# Fitting an antibody to a Flavobacteriaceae HPt domain

The site on this target, a histidine-containing phosphotransfer (HPt) domain protein from Flavobacteriaceae, posed a mixed chemical problem. Glutamates and aspartates clustered in and around a loop, beside helices bearing leucine, phenylalanine, valine and proline. An antibody had to cover the nonpolar surface without leaving the neighboring charges buried and unpaired.

Target sequence: MIYNLDKINELAEGDNDFIMAVVGVFLEEVPQDLAELEVALRQKNFESVYKLAHKIKPNVDLLGMEDTRKIALNIETLGKKGKSEEAEITRLVPLLKEDINQVVSELKNDFSF

Starting antibody Fv: VH: QVELVQSGAEVKKPGESLKISCKGSGYTFTSRAIGWVRQAPGKGLEWMGIIRPPEDKIRYSPSFQGQVTISADKSISTAYLQWSSLKASDTAMYYCATRRRGSIGFAYWGQGTLVTVSS VL: DIALTQPASVSGSPGQSITISCTGTSSDIGALNFVSWYQQHPGKAPKLMIYDVSNRPSGVSNRFSGSKSGNTASLTISGLQAEDEADYYCSSVDVSTLRPVFGGGTKLTVL

In silico complex, binder last:
């Protein structure tokens, strides 16, 4: 498993409805944010790239995905610098996509979405 | 209906001990965590900590760790906030509260317990 | 912990709309959709007005609405009434500390 629920369980304080709500929002929003980030990169819109990476970062962090969080942070930091960092951003986005696709598959299986 | 009823106002001197209570009714007491929130006179709300009654699992804000004790007695559906030695700076209103299911928002609040500590 | 920033006070006339801002960081308001707003009249316990950014509990007037954009949440009160005069607090959860955080509060005056 690429994710863990340690942070979500601490926040939930035993409320299973809360856990389901958090997972549901992740599955609804994060794949779309990533798709928009990919479009923004193709359009060389580095402002949107770093804003979307910024938005994705805490969601993967909440799922205990530390390596994925670091990838999102790197994309955000480089996107703030703009076009000069385009090549490295282009290398990193597929890595972020792979991790997000993996966790979406695992969450759907584990939570019967 | 979820209802939280707190113990009455207290007037104390520095160095005295105190234990205030929050009794829950209208729900299964062990099904919800109970949080404590402090409000100093004229000041805002401060989260102090939370207890999960089934496991007596407690989390404290760093500002209050070691300063107070949170506990519960499941047999009488009551949570407690306790000081071993009060300070004048402990003068405040103290609320207990519980969350709305599926959210972090505190939907249910006790009426508050005013604690006054003065010489 | 990281405090959420609210204006110390706002004012409006009866019938107007007002907005109270609540600014946090990327690790709290910017990260999660767990923004709550509380109304507190003098001598009373806080009352939950908005949870999860924009939801109203049963019994809360639809004159109260919530939203967020980036790291800033907003409470809007339309059709301002004298009884709306109170202190308003925002609250969120910080992903890095896993603890609730409160704003400093905003005093709303109805003129």
């Amino acid at each position: 498993m690429i994710y863990n629920l340690d942070k979500i369980n601490e926040l939930a304080e035993g409320d299973n409805d809360f856990i389901m709500a958090v997972v549901g929002v992740f599955l609804e929003e994060v794949p779309q944010d990533l798709a928009e980030l990919e479009v923004a990169l193709r359009q060389k819109n580095f402002e949107s790239v770093y804003k979307l990476a910024h938005k994705i970062k805490p969601n993967v962090d909440l799922l205990g995905m530390e390596d994925t969080r670091k990838i999102a942070l790197n994309i955000e930091t480089l996107g703030k610098k703009g076009k000069s960092e385009e090549a490295e951003i282009t290398r990193l986005v597929p890595l972020l996509k792979e991790d997000i696709n993996q966790v979406v598959s695992e969450l759907k299986n584990d939570f019967s979405f | 209906q979820v209802e939280l009823v707190q113990s009455g106002a207290e007037v104390k001197k520095p160095g005295e001990s105190l234990k205030i209570s929050c009794k829950g009714s209208g729900y299964t007491f062990t099904s919800r965590a109970i949080g404590w929130v402090r409000q100093a006179p004229g000041k805002g709300l401060e989260w102090m900590g939370i207890i999960r009654p089934p496991e007596d699992k407690i989390r404290y804000s760093p500002s209050f760790q070691g300063q107070v004790t949170i506990s519960a007695d499941k047999s009488i559906s009551t949570a407690y906030l306790q000081w071993s030695s009060l300070k004048a700076s402990d003068t405040a209103m103290y609320y207990c509260a519980t969350r709305r299911r599926g959210s972090i928002g505190f939907a249910y609040w006790g009426q508050g317990t005013l604690v006054t500590v003065s010489s | 912990d990281i405090a959420l920033t609210q204006p110390a006070s706002v004012s409006g006339s009866p019938g107007q709309s007002i907005t109270i801002s609540c600014t946090g960081t990327s690790s709290d308001i910017g990260a999660l959709n767990f923004v709550s707003w509380y109304q507190q009249h003098p001598g009373k316990a806080p009352k939950l007005m908005i949870y999860d950014v924009s939801n109203r509990p049963s019994g809360v007037s639809n004159r109260f609405s919530g939203s967020k954009s980036g790291n800033t949440a907003s409470l809007t009160i339309s059709g301002l009434q004298a009884e709306d005069e109170a202190d308003y607090y925002c609250s969120s959860v910080d992903v890095s500390t896993l603890r609730p955080v409160f704003g400093g509060g905003t005093k709303l005056t109805v003129l």

Every structure and outcome here was predicted by a model, not measured in an experiment. The prefixes H: and L: mark the antibody's heavy and light chains, each numbered sequentially; unprefixed residues belong to the target. Each variant was built on and compared with the template, the best design up to that point.

## L:V95→I

In CDR-L3, L:V95 only grazed D61. With isoleucine there, predicted affinity rose, and the variant became the template. L:I95 rested against P58 and L62, while L:L32 gained contact with N59. The extra carbon probably helped the side chain reach that nonpolar patch.

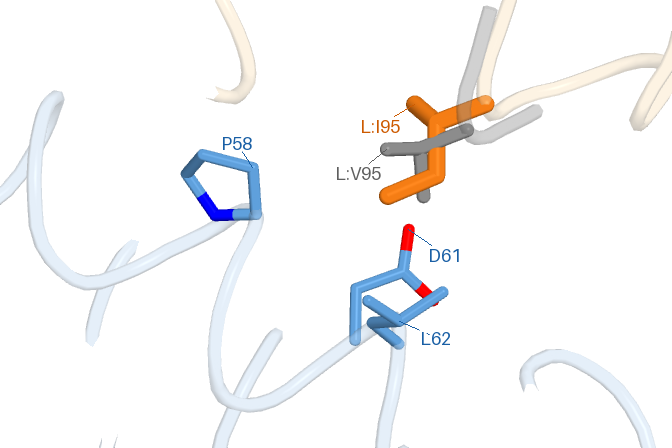
L:V95→I, with the old side chain gray, the new one orange, and target residues P58, D61 and L62 blue. The close-ups each come from a single predicted structure, whose polar contacts are dashed; a bond that most other predictions lack is treated as absent in the text.

## L:F34→R and L:I95→V

L:F34 in CDR-L1 lay against F18 and V22, and L:I95 against P58 and L62. This variant ranked far lower. Arginine kept F18 but lost V22, and valine kept only L62; new hydrogen bonds to H54 and E29 did not compensate. Placing a charge on hydrophobic surface likely compounded the cost of undoing the earlier swap.

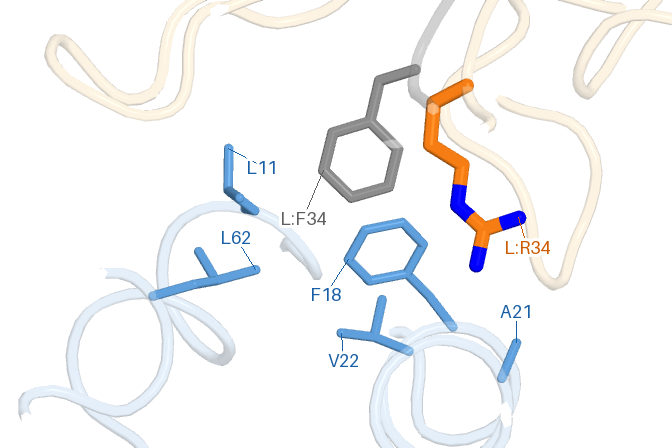
L:F34→R among target residues L11, F18, A21, V22 and L62.

## H:I58→K

H:I58 in CDR-H2 had no lasting contact with the target. Predicted affinity was essentially unchanged, so the template stayed. Lysine found no partner either, suggesting that positive charge needed to reach the acidic residues to be useful.

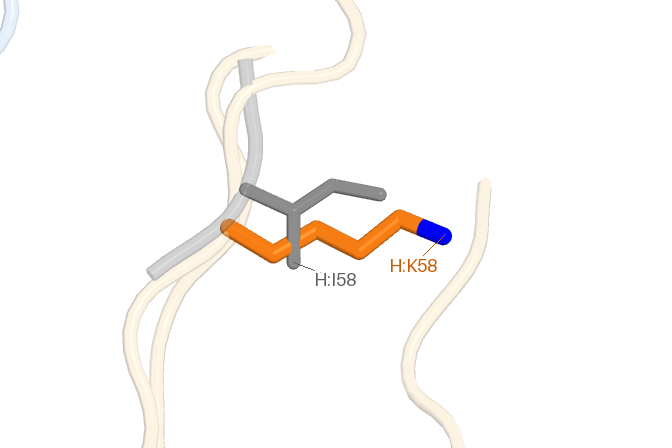
H:I58→K, with no target residue near enough to draw.

## L:S26→Q and L:L98→D

L:S26 in CDR-L1 brushed H54, while L:L98 in CDR-L3 nestled against K7, E10 and L11. The predicted effect was strongly negative. The variant could not be placed reliably on the target, leaving its contacts unknown. Aspartate plausibly removed nonpolar cover from L11 and repelled E10, although the glutamine may also have contributed.

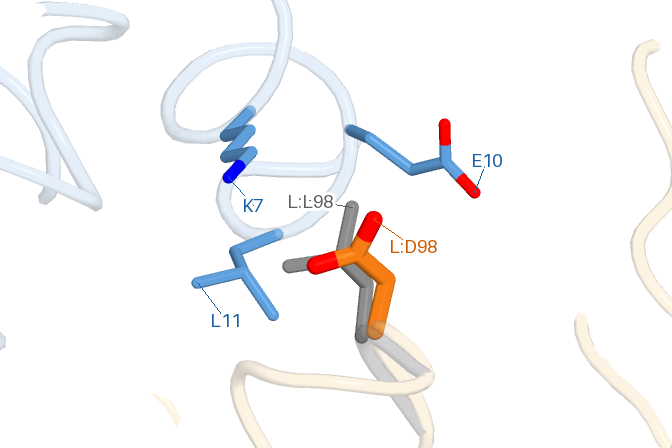
L:L98→D near K7, E10 and L11, with the variant superimposed on the template's pose.

## H:G102→H and L:A31→W

H:G102 in CDR-H3 hydrogen-bonded to D15 through its backbone, and L:A31 in CDR-L1 touched P58. Predicted affinity fell sharply. Histidine kept the backbone bond and added a hydrogen bond to D17, while tryptophan traded P58 for N59 and L62. However, L:L32 lost those same two partners, and H:R59 lost its salt bridge to E13. Bulk at one or both small positions may have shifted the interface.

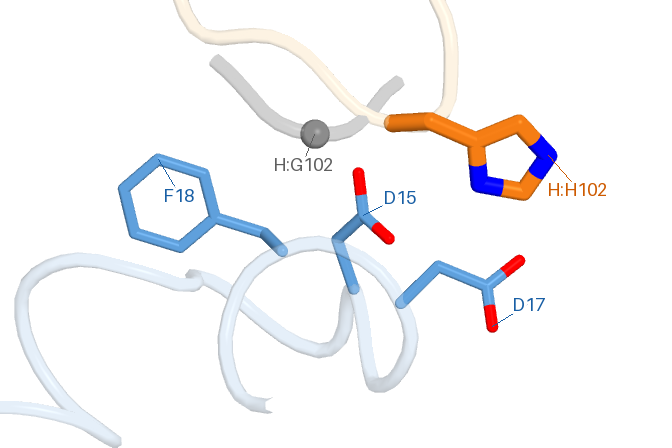
H:G102→H beside D15, D17 and F18.

## H:R99→K and H:R101→N

In CDR-H3, H:R99 formed a salt bridge with E13 and a hydrogen bond to the L11 backbone, while H:R101 leaned on D17. The variant ranked lower. Lysine retained only the backbone bond, asparagine hydrogen-bonded to D17, and some light-chain packing disappeared. Arginine's broad, charged tip may have suited this acidic stretch better, though neither swap was tested alone.

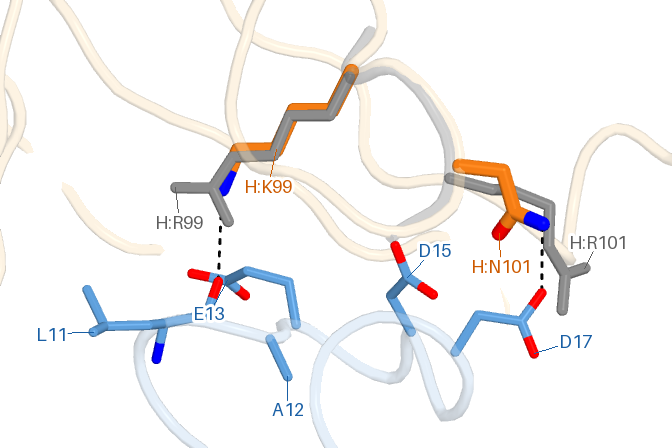
H:R99→K and H:R101→N with L11, A12, E13, D15 and D17.

## H:I50→Y and H:G102→F

H:I50 in CDR-H2 sat against E13, and H:G102 made its backbone bond to D15. A large drop in predicted affinity followed. Both contacts survived, phenylalanine reached D17, and H:K57 paired with E10. Yet the bridge from H:R59 to E13 broke again, and L:L32 left N59. The added rings may have crowded the acidic loop.

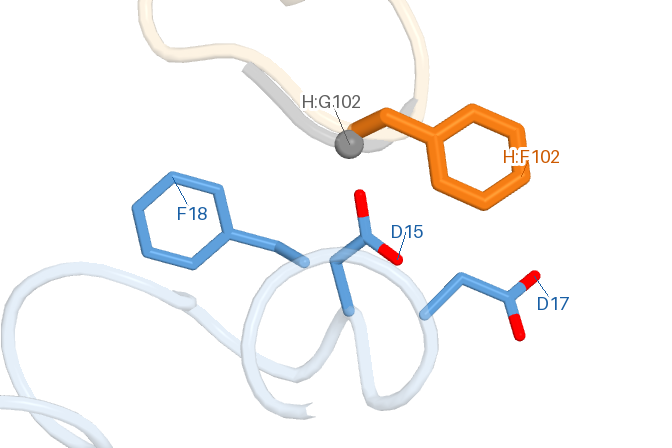
H:G102→F next to D15, D17 and F18.

## H:A33→Y and H:R101→F

H:A33 in CDR-H1 lightly touched E13, and H:R101 rested on D17. This pair ranked far below the template. Tyrosine pressed against E13 and new hydrogen bonds reached the target's backbone, but phenylalanine lost D17 and H:R99 lost its salt bridge. Exchanging positive charge for aromatic bulk probably suited these carboxylates poorly.

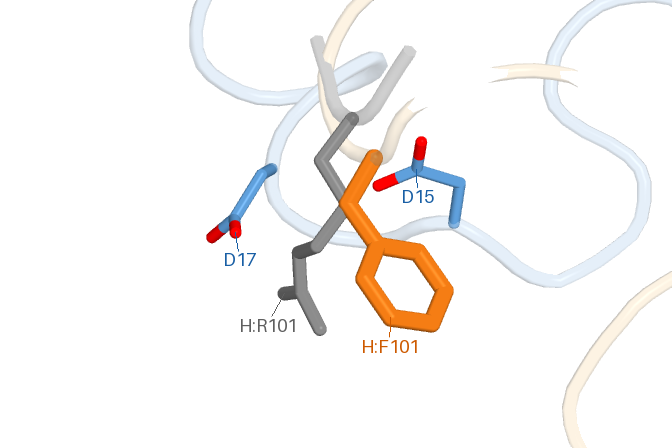
H:R101→F near D15 and D17.

## H:I104→L and L:I29→V

H:I104 in CDR-H3 contacted F18, whereas L:I29 in CDR-L1 had no stable target partner. The predicted effect was positive, and both swaps entered the template. Leucine spanned L11 and F18, although the H:R99 salt bridge and light-chain contacts with P58 and L11 were lost. Branching farther from the backbone may have improved the fit, but an indirect contribution from L:V29, still out of contact, remained possible.

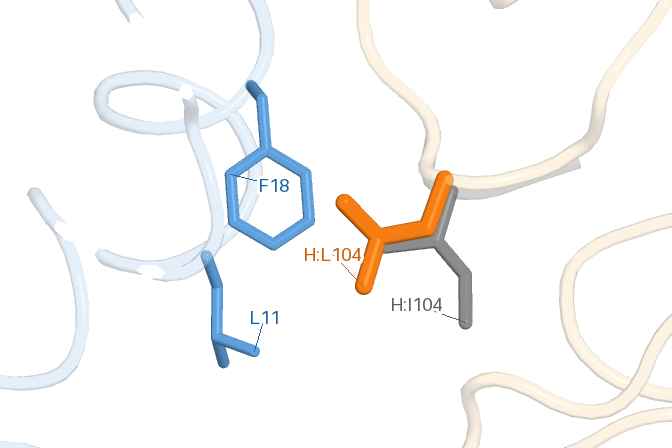
H:I104→L alongside target residues L11 and F18.

## H:R100→L and L:P57→A

H:R100 in CDR-H3 skimmed D15, and L:P57 in CDR-L2 lay off the interface. The ranking hardly moved, and neither swap was kept. Leucine skimmed D15 in turn, and alanine made no regular contact. Unlike the arginines flanking it, H:R100 appeared peripheral.

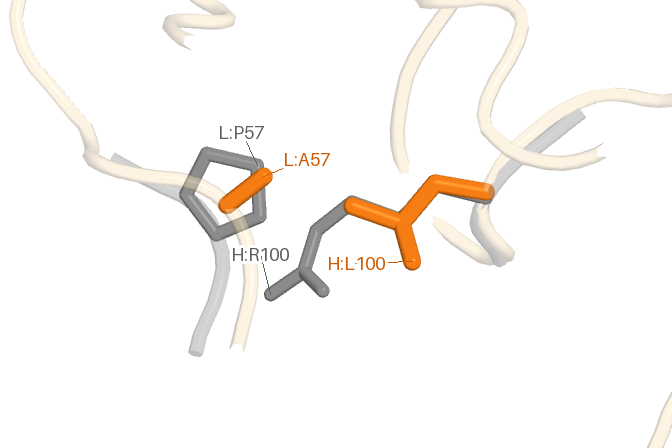
H:R100→L and L:P57→A, with no target residue within drawing range.

## H:L104→I and L:I95→V

H:L104 covered L11 and F18, while L:I95 now lay against P58 and D61. Restoring the starting residues made predicted affinity fall. H:I104 no longer reached L11, and L:V95 merely grazed D61. This fitted the idea that nonpolar reach mattered, without separating the two positions.

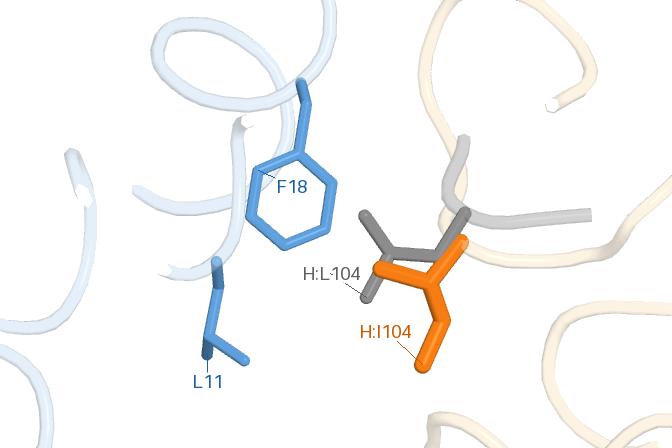
H:L104→I with target residues L11 and F18.

## H:E55→D and H:K57→H

Neither H:E55 nor H:K57, both in CDR-H2, consistently touched the target. Predicted affinity held about level, and the template was retained. Aspartate stayed out of contact and histidine only brushed E13, so the interface apparently changed little.

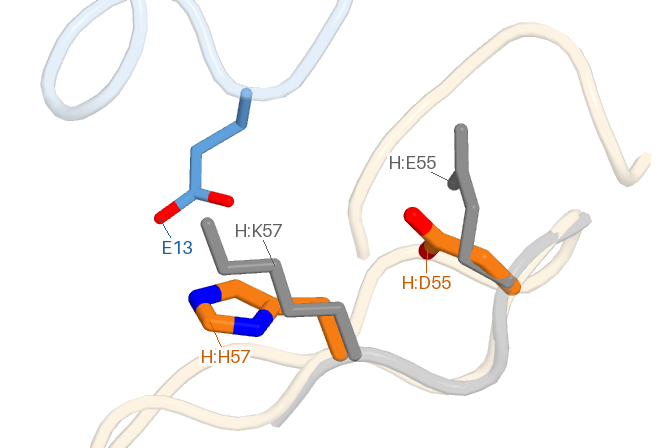
H:K57→H and H:E55→D, shown with E13.

## H:P54→S and H:K57→H

Like H:K57, H:P54 sat in CDR-H2 without a regular target partner. This variant ranked higher, and both swaps were carried forward. Serine did not engage the target and histidine again only brushed E13, so the contacts did not explain the gain. Replacing proline may have relaxed the loop, but that swap was never tested alone.

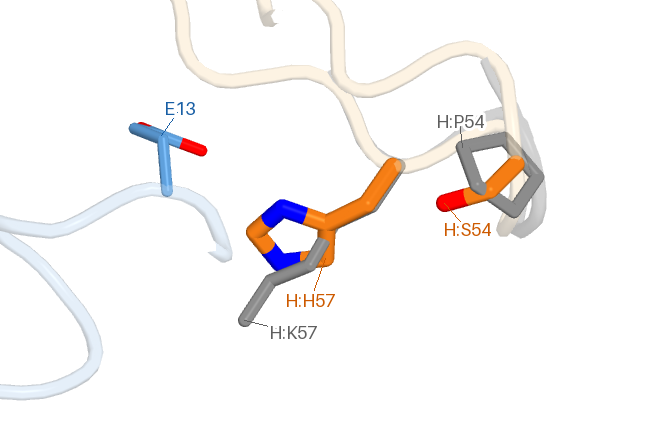
H:K57→H and H:P54→S, shown with E13.

## L:I95→M and L:L98→Q

L:I95 touched P58 and D61, and L:L98 lay along K7, E10 and L11. The predicted effect was negative. Methionine moved to L11, while glutamine kept leucine's partners. L:L32 picked up P58, N59 and L62, but L:F34 lost L62. A flexible methionine and a polar amide probably fitted less well than the branched hydrocarbons they replaced.

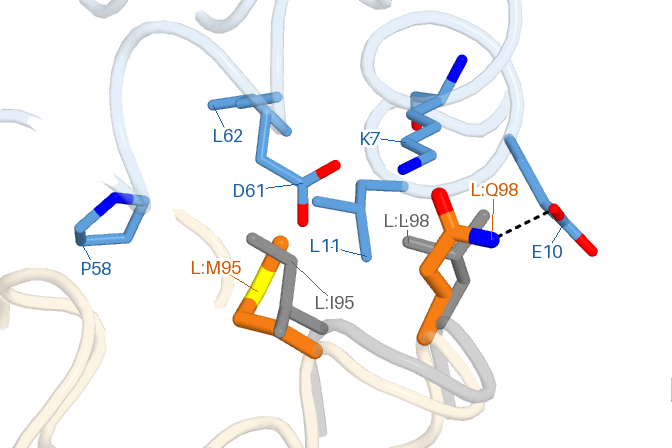
L:L98→Q and L:I95→M amid K7, E10, L11, P58, D61 and L62.

## H:D56→S and H:R100→L

H:D56 in CDR-H2 made no persistent target contact, and H:R100 just reached D15. The variant ranked about even with the template and was set aside. Serine remained unengaged and leucine kept the faint D15 contact, suggesting that neither original charge mattered much.

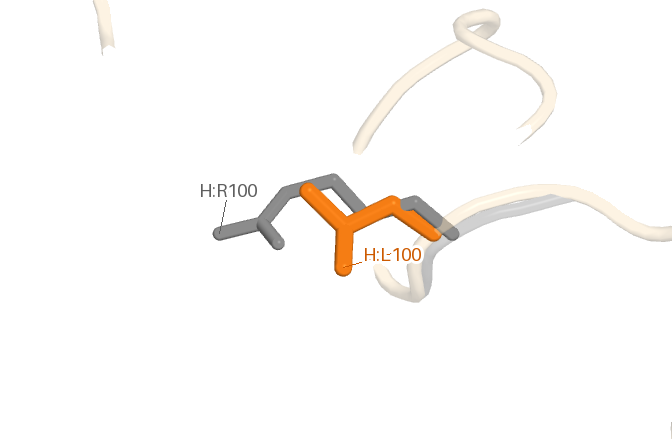
H:R100→L, with no target residue close enough to show.

## H:R59→F and L:L98→Y

H:R59 in CDR-H2 formed salt bridges with E10 and E13, while L:L98 contacted K7, E10 and L11. Predicted affinity fell steeply. Phenylalanine had no lasting contact, tyrosine lost K7, and E13 lost its packing with H:I50 and its backbone bond to H:R52. Removing the salt bridges was a likely cause, although tyrosine could have shared the blame.

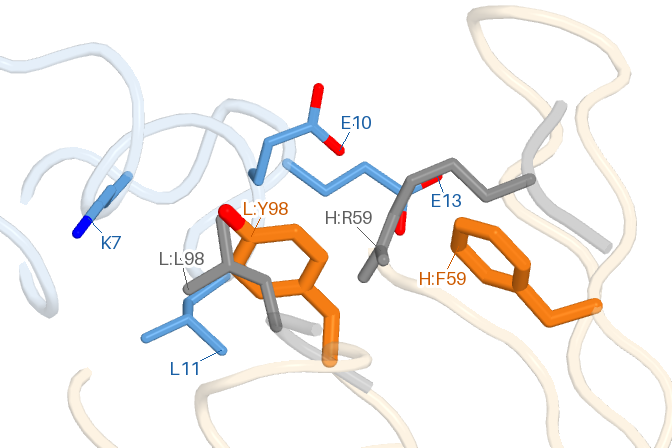
L:L98→Y and H:R59→F with K7, E10, L11 and E13.

## The design carrying L:V95→I, H:I104→L, L:I29→V, H:P54→S and H:K57→H

The best design combined these five swaps. It ranked far higher than the starting antibody, and its interface was predicted with confidence.

Final sequence: VH: QVELVQSGAEVKKPGESLKISCKGSGYTFTSRAIGWVRQAPGKGLEWMGIIRPSEDHIRYSPSFQGQVTISADKSISTAYLQWSSLKASDTAMYYCATRRRGSLGFAYWGQGTLVTVSS VL: DIALTQPASVSGSPGQSITISCTGTSSDVGALNFVSWYQQHPGKAPKLMIYDVSNRPSGVSNRFSGSKSGNTASLTISGLQAEDEADYYCSSVDISTLRPVFGGGTKLTVL

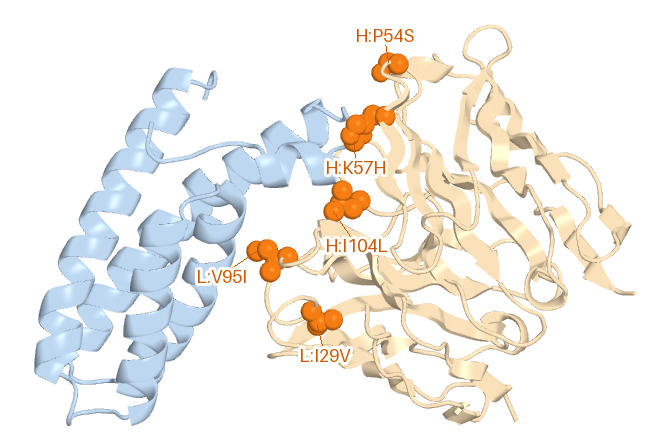
The final complex, with the target pale blue, the antibody pale orange, and side chains that differ from the start as orange spheres.

## What this target asked of a binder

For the acidic stretch, the predictions favored well-placed arginines. In the final model, H:R59 paired with E10 and E13, H:R101 paired with D15 and D17, and H:R52 and H:R99 hydrogen-bonded to the target's backbone. H:A33 and H:I50 flanked E13, while the backbones of H:G102 and L:G30 bonded to D15 and H54, respectively. Changing peripheral charges made little predicted difference.

On the helices, the predictions favored closely fitting hydrophobic side chains: H:L104 on L11 and F18, L:F34 on F18, V22 and L62, L:I95 on P58 and D61, and L:L98 along K7, E10 and L11.

They disfavored variants that put charged or polar groups on those nonpolar contacts, removed the engaged arginines, or set bulky rings in place of H:A33, H:I50, H:G102 or L:A31. Those swaps came in pairs, so individual blame remained uncertain, but new contacts repeatedly failed to offset the loss of existing salt bridges and packing.